# Design review: a minibinder against Dyadobacter SecB

The target was the protein-export chaperone SecB from Dyadobacter, possibly a single domain of it: MASFRIKKVFLVESTFKLDPSVNPGESVEFTLEVVMTNRQTVDETMIISVEVNVNGFGADRIDLLQMAVRMDGLFDLESDLPGPNEDYLANVNAPAIIYPFIREHIASITAKSGIEAILLPPFNFVEQYQKMQERIDAEGEK

The starting design was an 82-residue minibinder: GEREREVREEEVRVRARFRIERDGDVRLKVEVEVNGSKKIEIEVDSNRVDIKIRYGDRIIRVRVEVRVRDGQIEIAIAIEVN

Computed backbone of the complex, before any changes:
């Protein structure tokens, strides 16, 4: 069975700015962006980066909130089986280890600001019988 | 031979744009990009989205839920790559 060893999980960026003069009870617009990057290096080290960017706007697009958090994880691959096991480790298991750390960090910051952003950890699932909501077509010709 | 450089980089970007109205109604738009290529864009008059995108041998599931409660905004996002 393939496995990996956690070398390090560390915070790369943490910025947060809230405009306390903007009332979040009004109509508010948010853009939340999650970026996951997976890079495998030449020495069998796998680097997983998870970055969360939040921009919030009050009425008339007045800046309310800016937040950027990035965490990286370094992992060593201990694989007896090349191919699919490495993809699964890189795309499911390793991000699942990082997400709780970044979720905790975001929750801590937002709890102090009156705005809570919570990232749920990835679910490790096979597409057999997962309860699924219907997909919503993006064409909009309904 | 096949001792190729094992360096590879994959990026998954999920952008959720949502507007919360005074009465607590939520409008939600979700975009998913993989390696700089947009794979889906969906907009709903709902506080939640649960979608799956097949990309090669991968399934990317994105779930977003936004709630407004007692003047607080709760945002839950889960991204799974399978």
């Amino acid at each position: 069975m393939a496995s990996f060893r956690i070398k390090k999980v560390f915070l790369v960026e943490s910025t947060f700015k809230l405009d306390p003069s903007v009332n979040p009870g009004e109509s508010v617009e948010f853009t939340l962006e999650v970026v996951m990057t997976n890079r495998q290096t030449v020495d069998e080290t796998m680097i997983i980066s998870v970055e969360v960017n939040v921009n919030g706007f009050g009425a008339d697009r007045i800046d309310l909130l800016q937040m950027a958090v990035r965490m990286d994880g370094l992992f060593d691959l201990e694989s007896d089986l090349p191919g699919p096991n490495e993809d699964y480790l890189a795309n499911v298991n390793a991000p699942a280890i990082i997400y709780p750390f970044i979720r905790e960090h975001i929750a801590s910051i937002t709890a102090k600001s009156g705005i809570e952003a919570i990232l749920l950890p990835p679910f490790n699932f096979v597409e057999q019988y997962q309860k699924m909501q219907e997909r919503i077509d993006a064409e909009g010709e309904k | 031979g096949e001792r190729e450089r094992e360096v590879r980089e994959e990026e998954v970007r999920v952008r959720a744009r949502f507007r919360i109205e005074r009465d607590g109604d939520v409008r939600l738009k979700v975009e998913v990009e993989v390696n700089g290529s947009k794979k889906i864009e969906i907009e709903v008059d709902s506080n939640r989205v649960d979608i799956k995108i097949r990309y090669g041998d991968r399934i990317i599931r994105v779930r977003v839920e936004v709630r407004v409660r007692d003047g607080q905004i709760e945002i839950a996002i889960a991204i799974e790559v399978n």

The site centered on an exposed strand of SecB, from about V28 to Q40. Strand 1 of the binder paired with it through backbone hydrogen bonds from R8, E10, V12, V14, A16, F18 and I20. Binder strand 6 laid isoleucines against the target's F30, L32, V34 and M36, and other binder side chains reached the target's N91, F123, F125 and M132.

All structures and binding effects here are computational predictions, and none was measured. Each trial mutated the incumbent, the best design up to that point, and was compared with it.

## 1. D50N and I75L

Binder D50, on strand 4, had no lasting contact with SecB, while I75, on strand 6, rested against the target's L32. Once D50N and I75L were introduced, the design became a weaker binder in the prediction. N50 made no lasting contact either, and L75 still met L32, but the pose moved. Leucine lacks isoleucine's beta branch and may have suited the strand less well, although D50N could also have contributed.

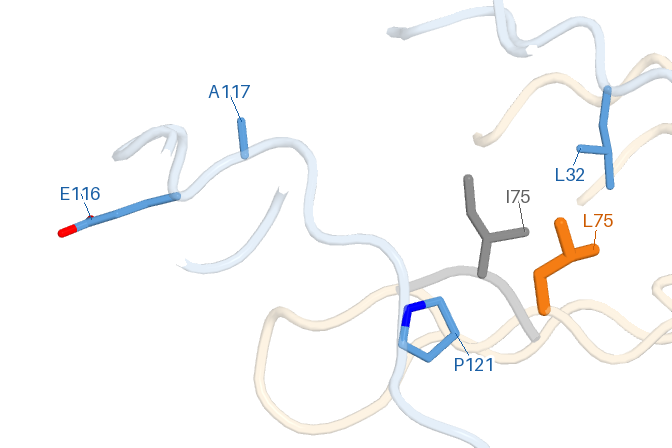
I75L near target L32, E116, A117 and P121, with the old side chain in gray, the new one in orange and target residues in blue. Here and below, any dashes link polar atoms that lie close in one sampled model; only those that persist from model to model count as bonds in the text.

## 2. V14T, V44A and I79L

Binder V14 paired its backbone with the target's V34, I79 lay against the target's V34 and M36, and V44, on strand 3, made no regular contact. As a variant of the incumbent, this triple mutant was predicted to be a far weaker binder. It could not be placed reliably, so its contacts were unknown. A hydroxyl at 14 and a reshaped side chain at 79 may have disturbed the same hydrophobic patch, while the smaller A44 may have loosened the fold.

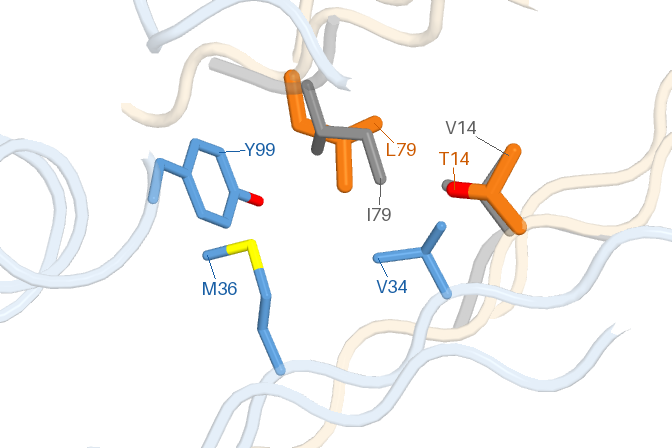
V14T and I79L overlaid on the incumbent's pose, near target V34, M36 and Y99.

## 3. A16W, R48H and D50Y

Binder A16 was hydrogen-bonded to the backbone of the target's L32, whereas R48 and D50, on strand 4, did not engage SecB. The A16W, R48H and D50Y variant probably bound much less strongly, according to the calculation. No dependable pose emerged. Tryptophan may have been too large for the seam between the paired strands, but its effect was not separated from the other two mutations.

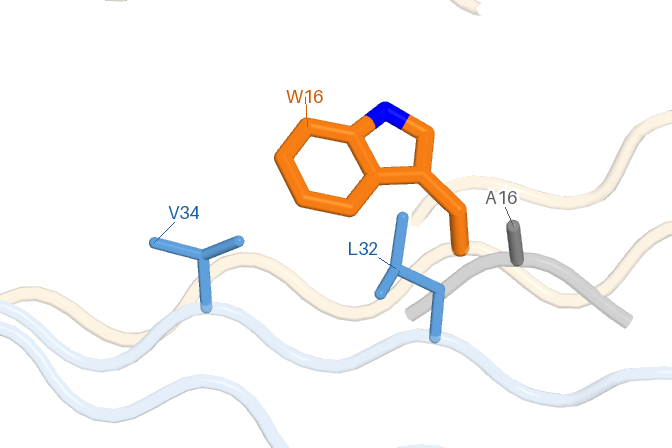
A16W beside target L32 and V34.

## 4. R61F

Binder R61, on strand 5, leaned on the target's helical M132. Following R61F, the binder was expected to hold SecB about as tightly as the incumbent. F61 made no persistent contact, which suggested that the arginine's contact had been worth little.

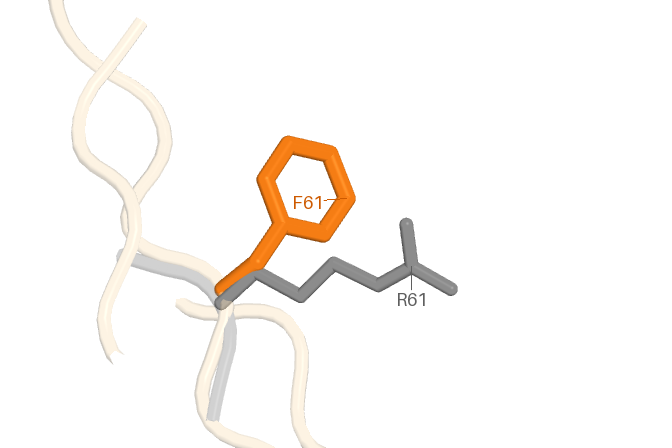
R61F, with the incumbent overlaid on the variant's pose and no target residue close enough to draw.

## 5. E21D

Binder E21, at the end of strand 1, only grazed the target's S27. What E21D did, basically, was leave predicted binding as it was. D21 brushed the target's E26 and S27. Shortening a peripheral side chain while keeping its charge apparently mattered little.

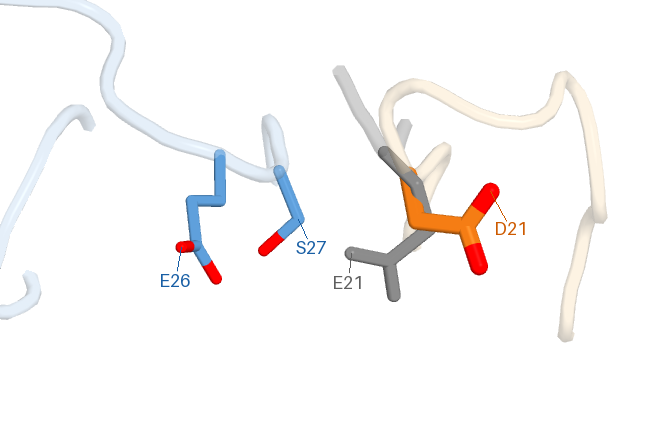
E21D near target E26 and S27.

## 6. R19Q

Binder R19, on strand 1, formed a salt bridge with the target's E29. What R19Q did to predicted binding was weaken it. Q19 still lay against E29, but the salt bridge was gone and the pose changed. Charge pairing probably helped to hold this end of the strand in the starting design.

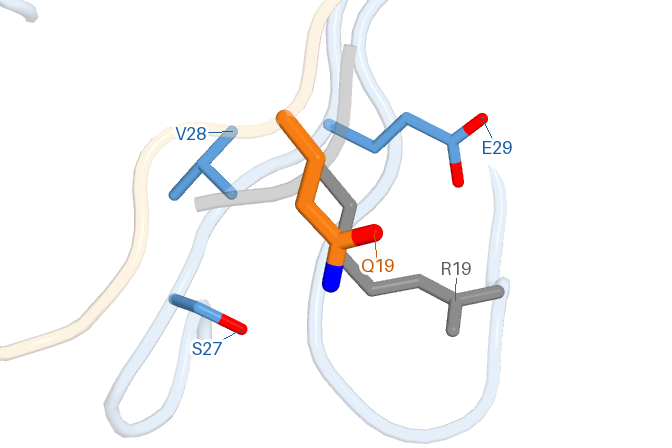
R19Q alongside target S27, V28 and E29.

## 7. E21L, K52A and I79F

Binder E21 skimmed the target's S27, K52 on strand 4 touched the target's M132, and I79 covered the target's V34 and M36. With E21L, K52A and I79F in place, the design became a weaker binder in the model. L21 stayed peripheral, A52 lost M132, and F79 kept both partners in an altered pose. The lost contact or the bulkier ring could each have been responsible.

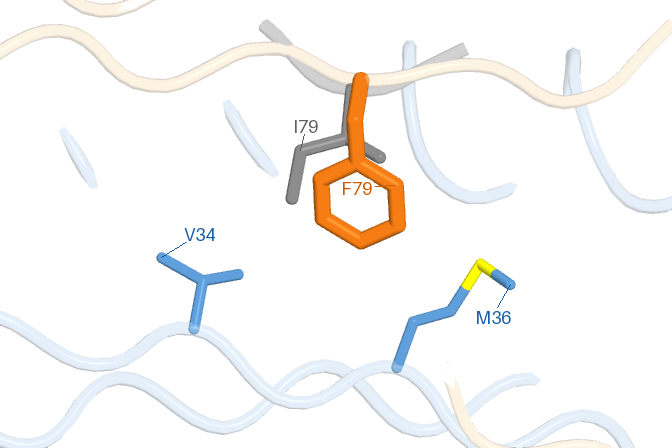
I79F near target V34 and M36, with the incumbent overlaid on the variant's pose.

## 8. R13I, I75W and E80L

Binder R13 lay across the target's E33 and V35, forming a salt bridge with E33. On strand 6, I75 contacted the target's L32, and E80 the target's F125. Relative to the incumbent, the triple mutant was a far weaker predicted binder, with no trustworthy pose. Tryptophan may have crowded the space around L32, though the two charged side chains were removed at the same time.

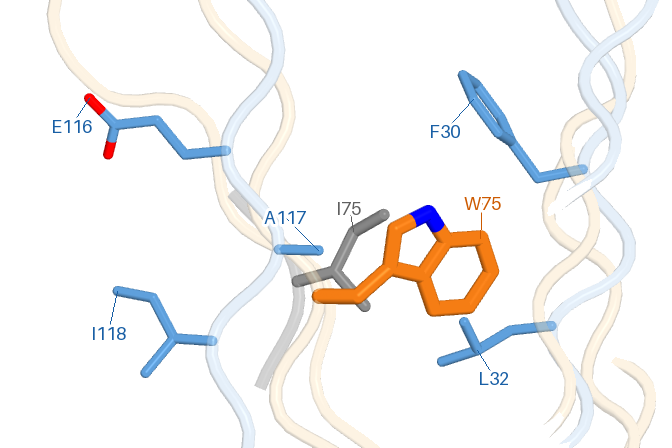
I75W overlaid on the incumbent's pose, among target F30, L32, E116, A117 and I118.

## 9. E21Q, V44F and A78M

Binder E21 lightly touched the target's S27, and neither V44 nor A78, on strand 6, had a regular partner on SecB. The E21Q, V44F and A78M variant probably bound about as strongly, by the prediction. Q21 remained marginal, F44 made no lasting contact, and M78 just reached the target's F123 and Q128. Binder R19 now touched the target's S27 but also approached the like-charged target R61. These contacts may have been too light, or too mixed, to matter.

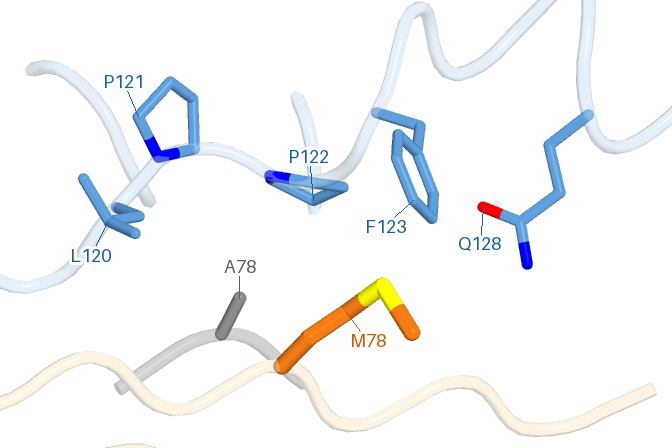
A78M near target L120, P121, P122, F123 and Q128.

## 10. R13K, R15Q and A16L

Binder R13 and R15 both formed salt bridges with the target's E33, with R15 also touching the target's T31. Binder A16 paired with the backbone of the target's L32. Following R13K, R15Q and A16L, the binder was expected to bind much less tightly.

K13 kept its salt bridge, Q15 retained only T31, and L16 added side-chain contact with L32. Binder I79 lost the target's M36, while new contacts appeared with the target's R39, Q40 and Q128. The missing charge at 15 was one possible cause. Crowding at 16 was another, consistent with trial 3.

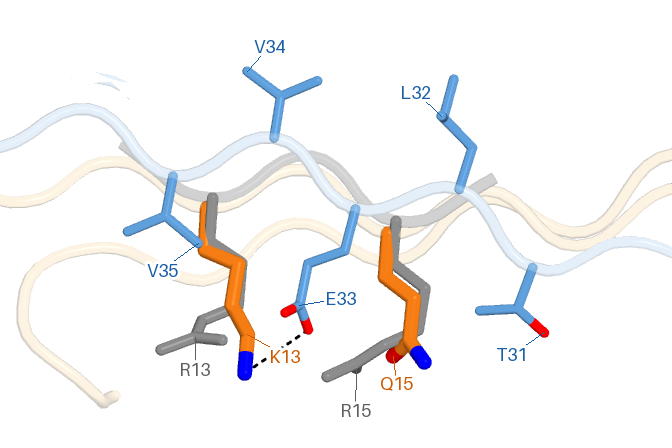
R13K and R15Q over the target strand from T31 to V35.

## 11. F18I

Binder F18 met the target's F30 through both its backbone and its ring. What F18I did, in short, was boost predicted binding, and the variant became the incumbent. I18 kept the backbone pairing but gave up the side-chain contact. The pose adjusted, and binder R17 left the target's E29. Lost contacts did not explain the gain, but a smaller, strand-favoring residue may have let the sheet settle better.

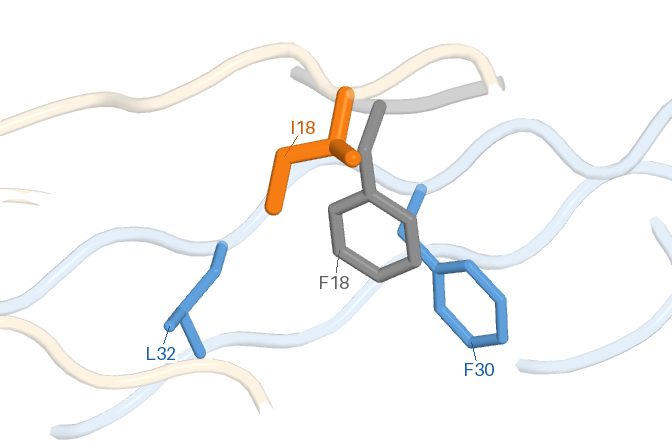
F18I next to target F30 and L32.

## 12. E10L and A78M

Binder E10 paired with the backbone of the target's N38, and in the new incumbent A78 touched the target's F123. The effect of E10L and A78M on predicted binding was to strengthen it, so both were carried forward. L10 preserved the pairing, while M78 had no consistent contact in the shifted pose. The contacts offered no explanation. A78M had been part of a neutral variant in trial 9, but that different background did not isolate E10L.

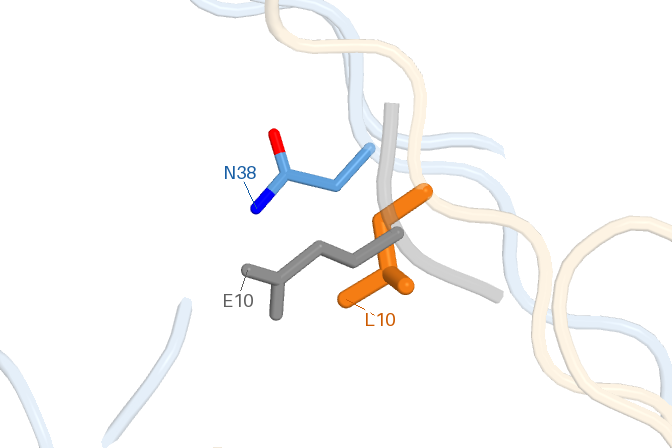
E10L beside target N38.

## 13. R67D and E74I

Binder R67, on strand 5, did not engage SecB, and E74, on strand 6, rested on the target's V126. Once R67D and E74I were made, the design was modelled as neither a tighter nor a weaker binder, and the incumbent stayed. D67 found no partner. The pose moved, bringing binder I74 and A76 against the target's P121, which perhaps just traded one small contact patch for another.

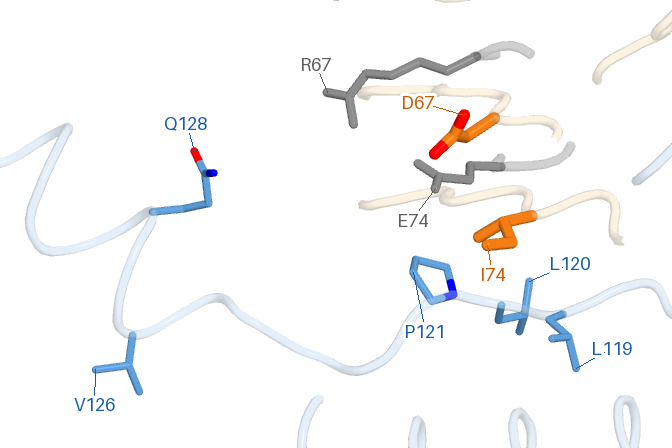
E74I and R67D, with target L119, L120, P121, V126 and Q128.

## 14. E80F

Binder E80, near the end of strand 6, had no stable contact in this incumbent. As a variant of it, E80F was predicted to be about equally effective, and it was not kept. F80 settled against the target's F123, Q128 and M132, and in the new pose binder Q72 met the target's L119. The ring looked suited to this partly hydrophobic surface, so the contacts did not account for the unchanged result.

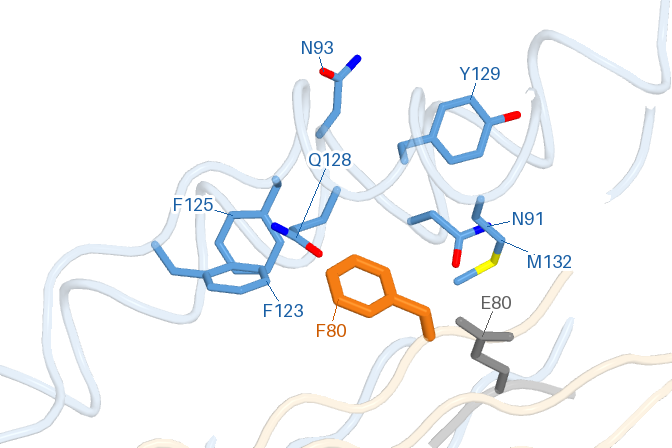
E80F among target N91, F123, F125, Q128, Y129 and M132.

## 15. I40V and I59T

Binder I40, on strand 3, and I59, on strand 5, both lacked regular contact with SecB. The I40V and I59T variant probably bound as strongly as the incumbent, according to the model. Neither new residue engaged the target, and the fold apparently tolerated both smaller side chains.

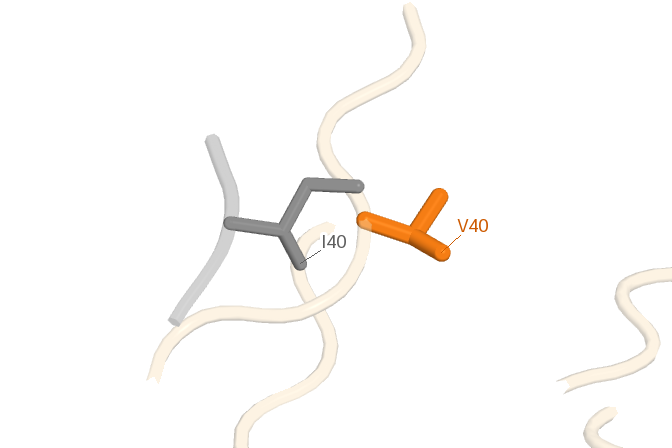
I40V, with no target residue near enough to draw.

## 16. R13K and R22E

Binder R13 spanned the target's E33 and V35, with a salt bridge to E33, while loop residue R22 now only grazed the target's E26. Following R13K and R22E, the binder was expected to bind about as tightly as the incumbent, which was retained. K13 kept both neighbors but lost the salt bridge, and E22 sat against the like-charged E26. The pose shifted and binder M78 gained the target's F123, possibly compensating. The salt bridge at 13 seemed dispensable here, which made R13K a less likely cause of the result in trial 10.

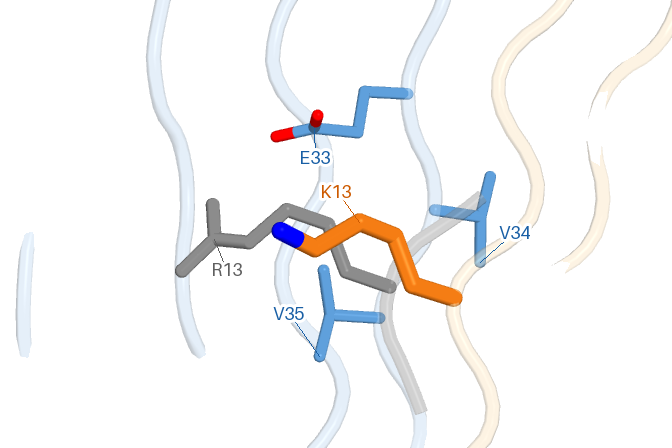
R13K over target E33, V34 and V35.

## 17. V7E, R61F and E80F

Binder V7, in the loop before strand 1, had no lasting target contact in the incumbent, nor did R61 or E80. What V7E, R61F and E80F did together was boost predicted binding, and all three were carried forward.

E7 formed a salt bridge with the target's R39. F61 lay on the target's M132 and I136, and F80 nestled among the target's N91, F123, Q128, Y129 and M132. In the shifted pose, binder K52 paired with the target's E139, and binder I73 and I75 made backbone hydrogen bonds to the target's L119, securing a second edge.

Each phenylalanine had been neutral alone, although R61F was tested on an earlier design. The rings may have cooperated around M132, or E7 may have supplied the gain; no variant distinguished these explanations.

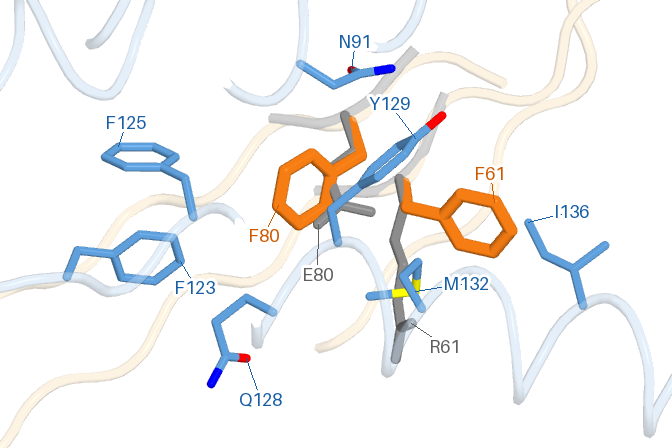
R61F and E80F near target N91, F123, Q128, Y129, M132 and I136, with the previous incumbent overlaid on the variant's pose.

## 18. R8E, R13H and I77M

Binder R8 paired with the backbone of the target's Q40, R13 still contacted the target's E33 and V35, and I77 covered the target's L32 and V34. What R8E, R13H and I77M did to computed binding was weaken it. E8 and M77 kept their partners and binder R63 gained a hydrogen bond to the target's Q128, but H13 touched only V35. Unlike lysine in trial 16, histidine lost E33 altogether. That may have mattered, as may the charge reversal at 8 or the more flexible methionine.

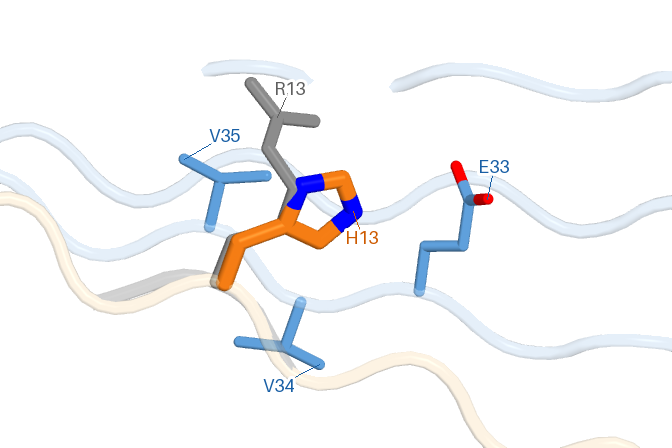
R13H beside target E33, V34 and V35.

## The final design

The best design came from trial 17 and carried V7E, E10L, F18I, R61F, A78M and E80F: GEREREERELEVRVRARIRIERDGDVRLKVEVEVNGSKKIEIEVDSNRVDIKIRYGDRIIFVRVEVRVRDGQIEIAIMIFVN

It was predicted to bind far better than the starting design, with a confidently modelled interface.

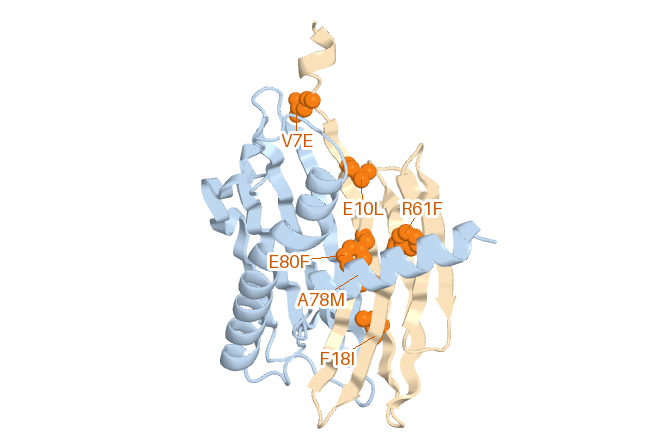
The whole final complex, with SecB in pale blue, the binder in pale orange and side chains that differ from the start as orange spheres.

## What SecB wants from a binder

The predictions favored a sheet held along two edges. The even positions from binder 8 to 20 paired with the target strand from Q40 back to V28, while binder 73 and 75 bonded to the target backbone around A117 and L119. Between those edges, the favored side chains were compact and hydrophobic: valine at 14, alanine at 16, and isoleucine at 18, 73, 75, 77 and 79, along the target's F30, L32, V34 and M36. Of these, only the preference at 18 was established by a single mutation.

On the helical side, the predictions favored phenylalanines at binder 61 and 80 around the target's M132, in combination with glutamate at 7 facing the target's R39. Long, basic side chains at 13 and 15 suited the target's E33, and binder K52 and R58 complemented the target's E139 and D87. Arginine at 19 was preferred to glutamine early on, but in the final pose binder R17 and R19 sat near the target's R61, and binder R63 near the target's R135. Relieving these like-charge pairings was not tested in that pose.

The predictions argued for avoiding bulky residues at 16 and for caution in replacing the strand 6 isoleucines. Every variant that did either was modelled as weaker, though always with other mutations present.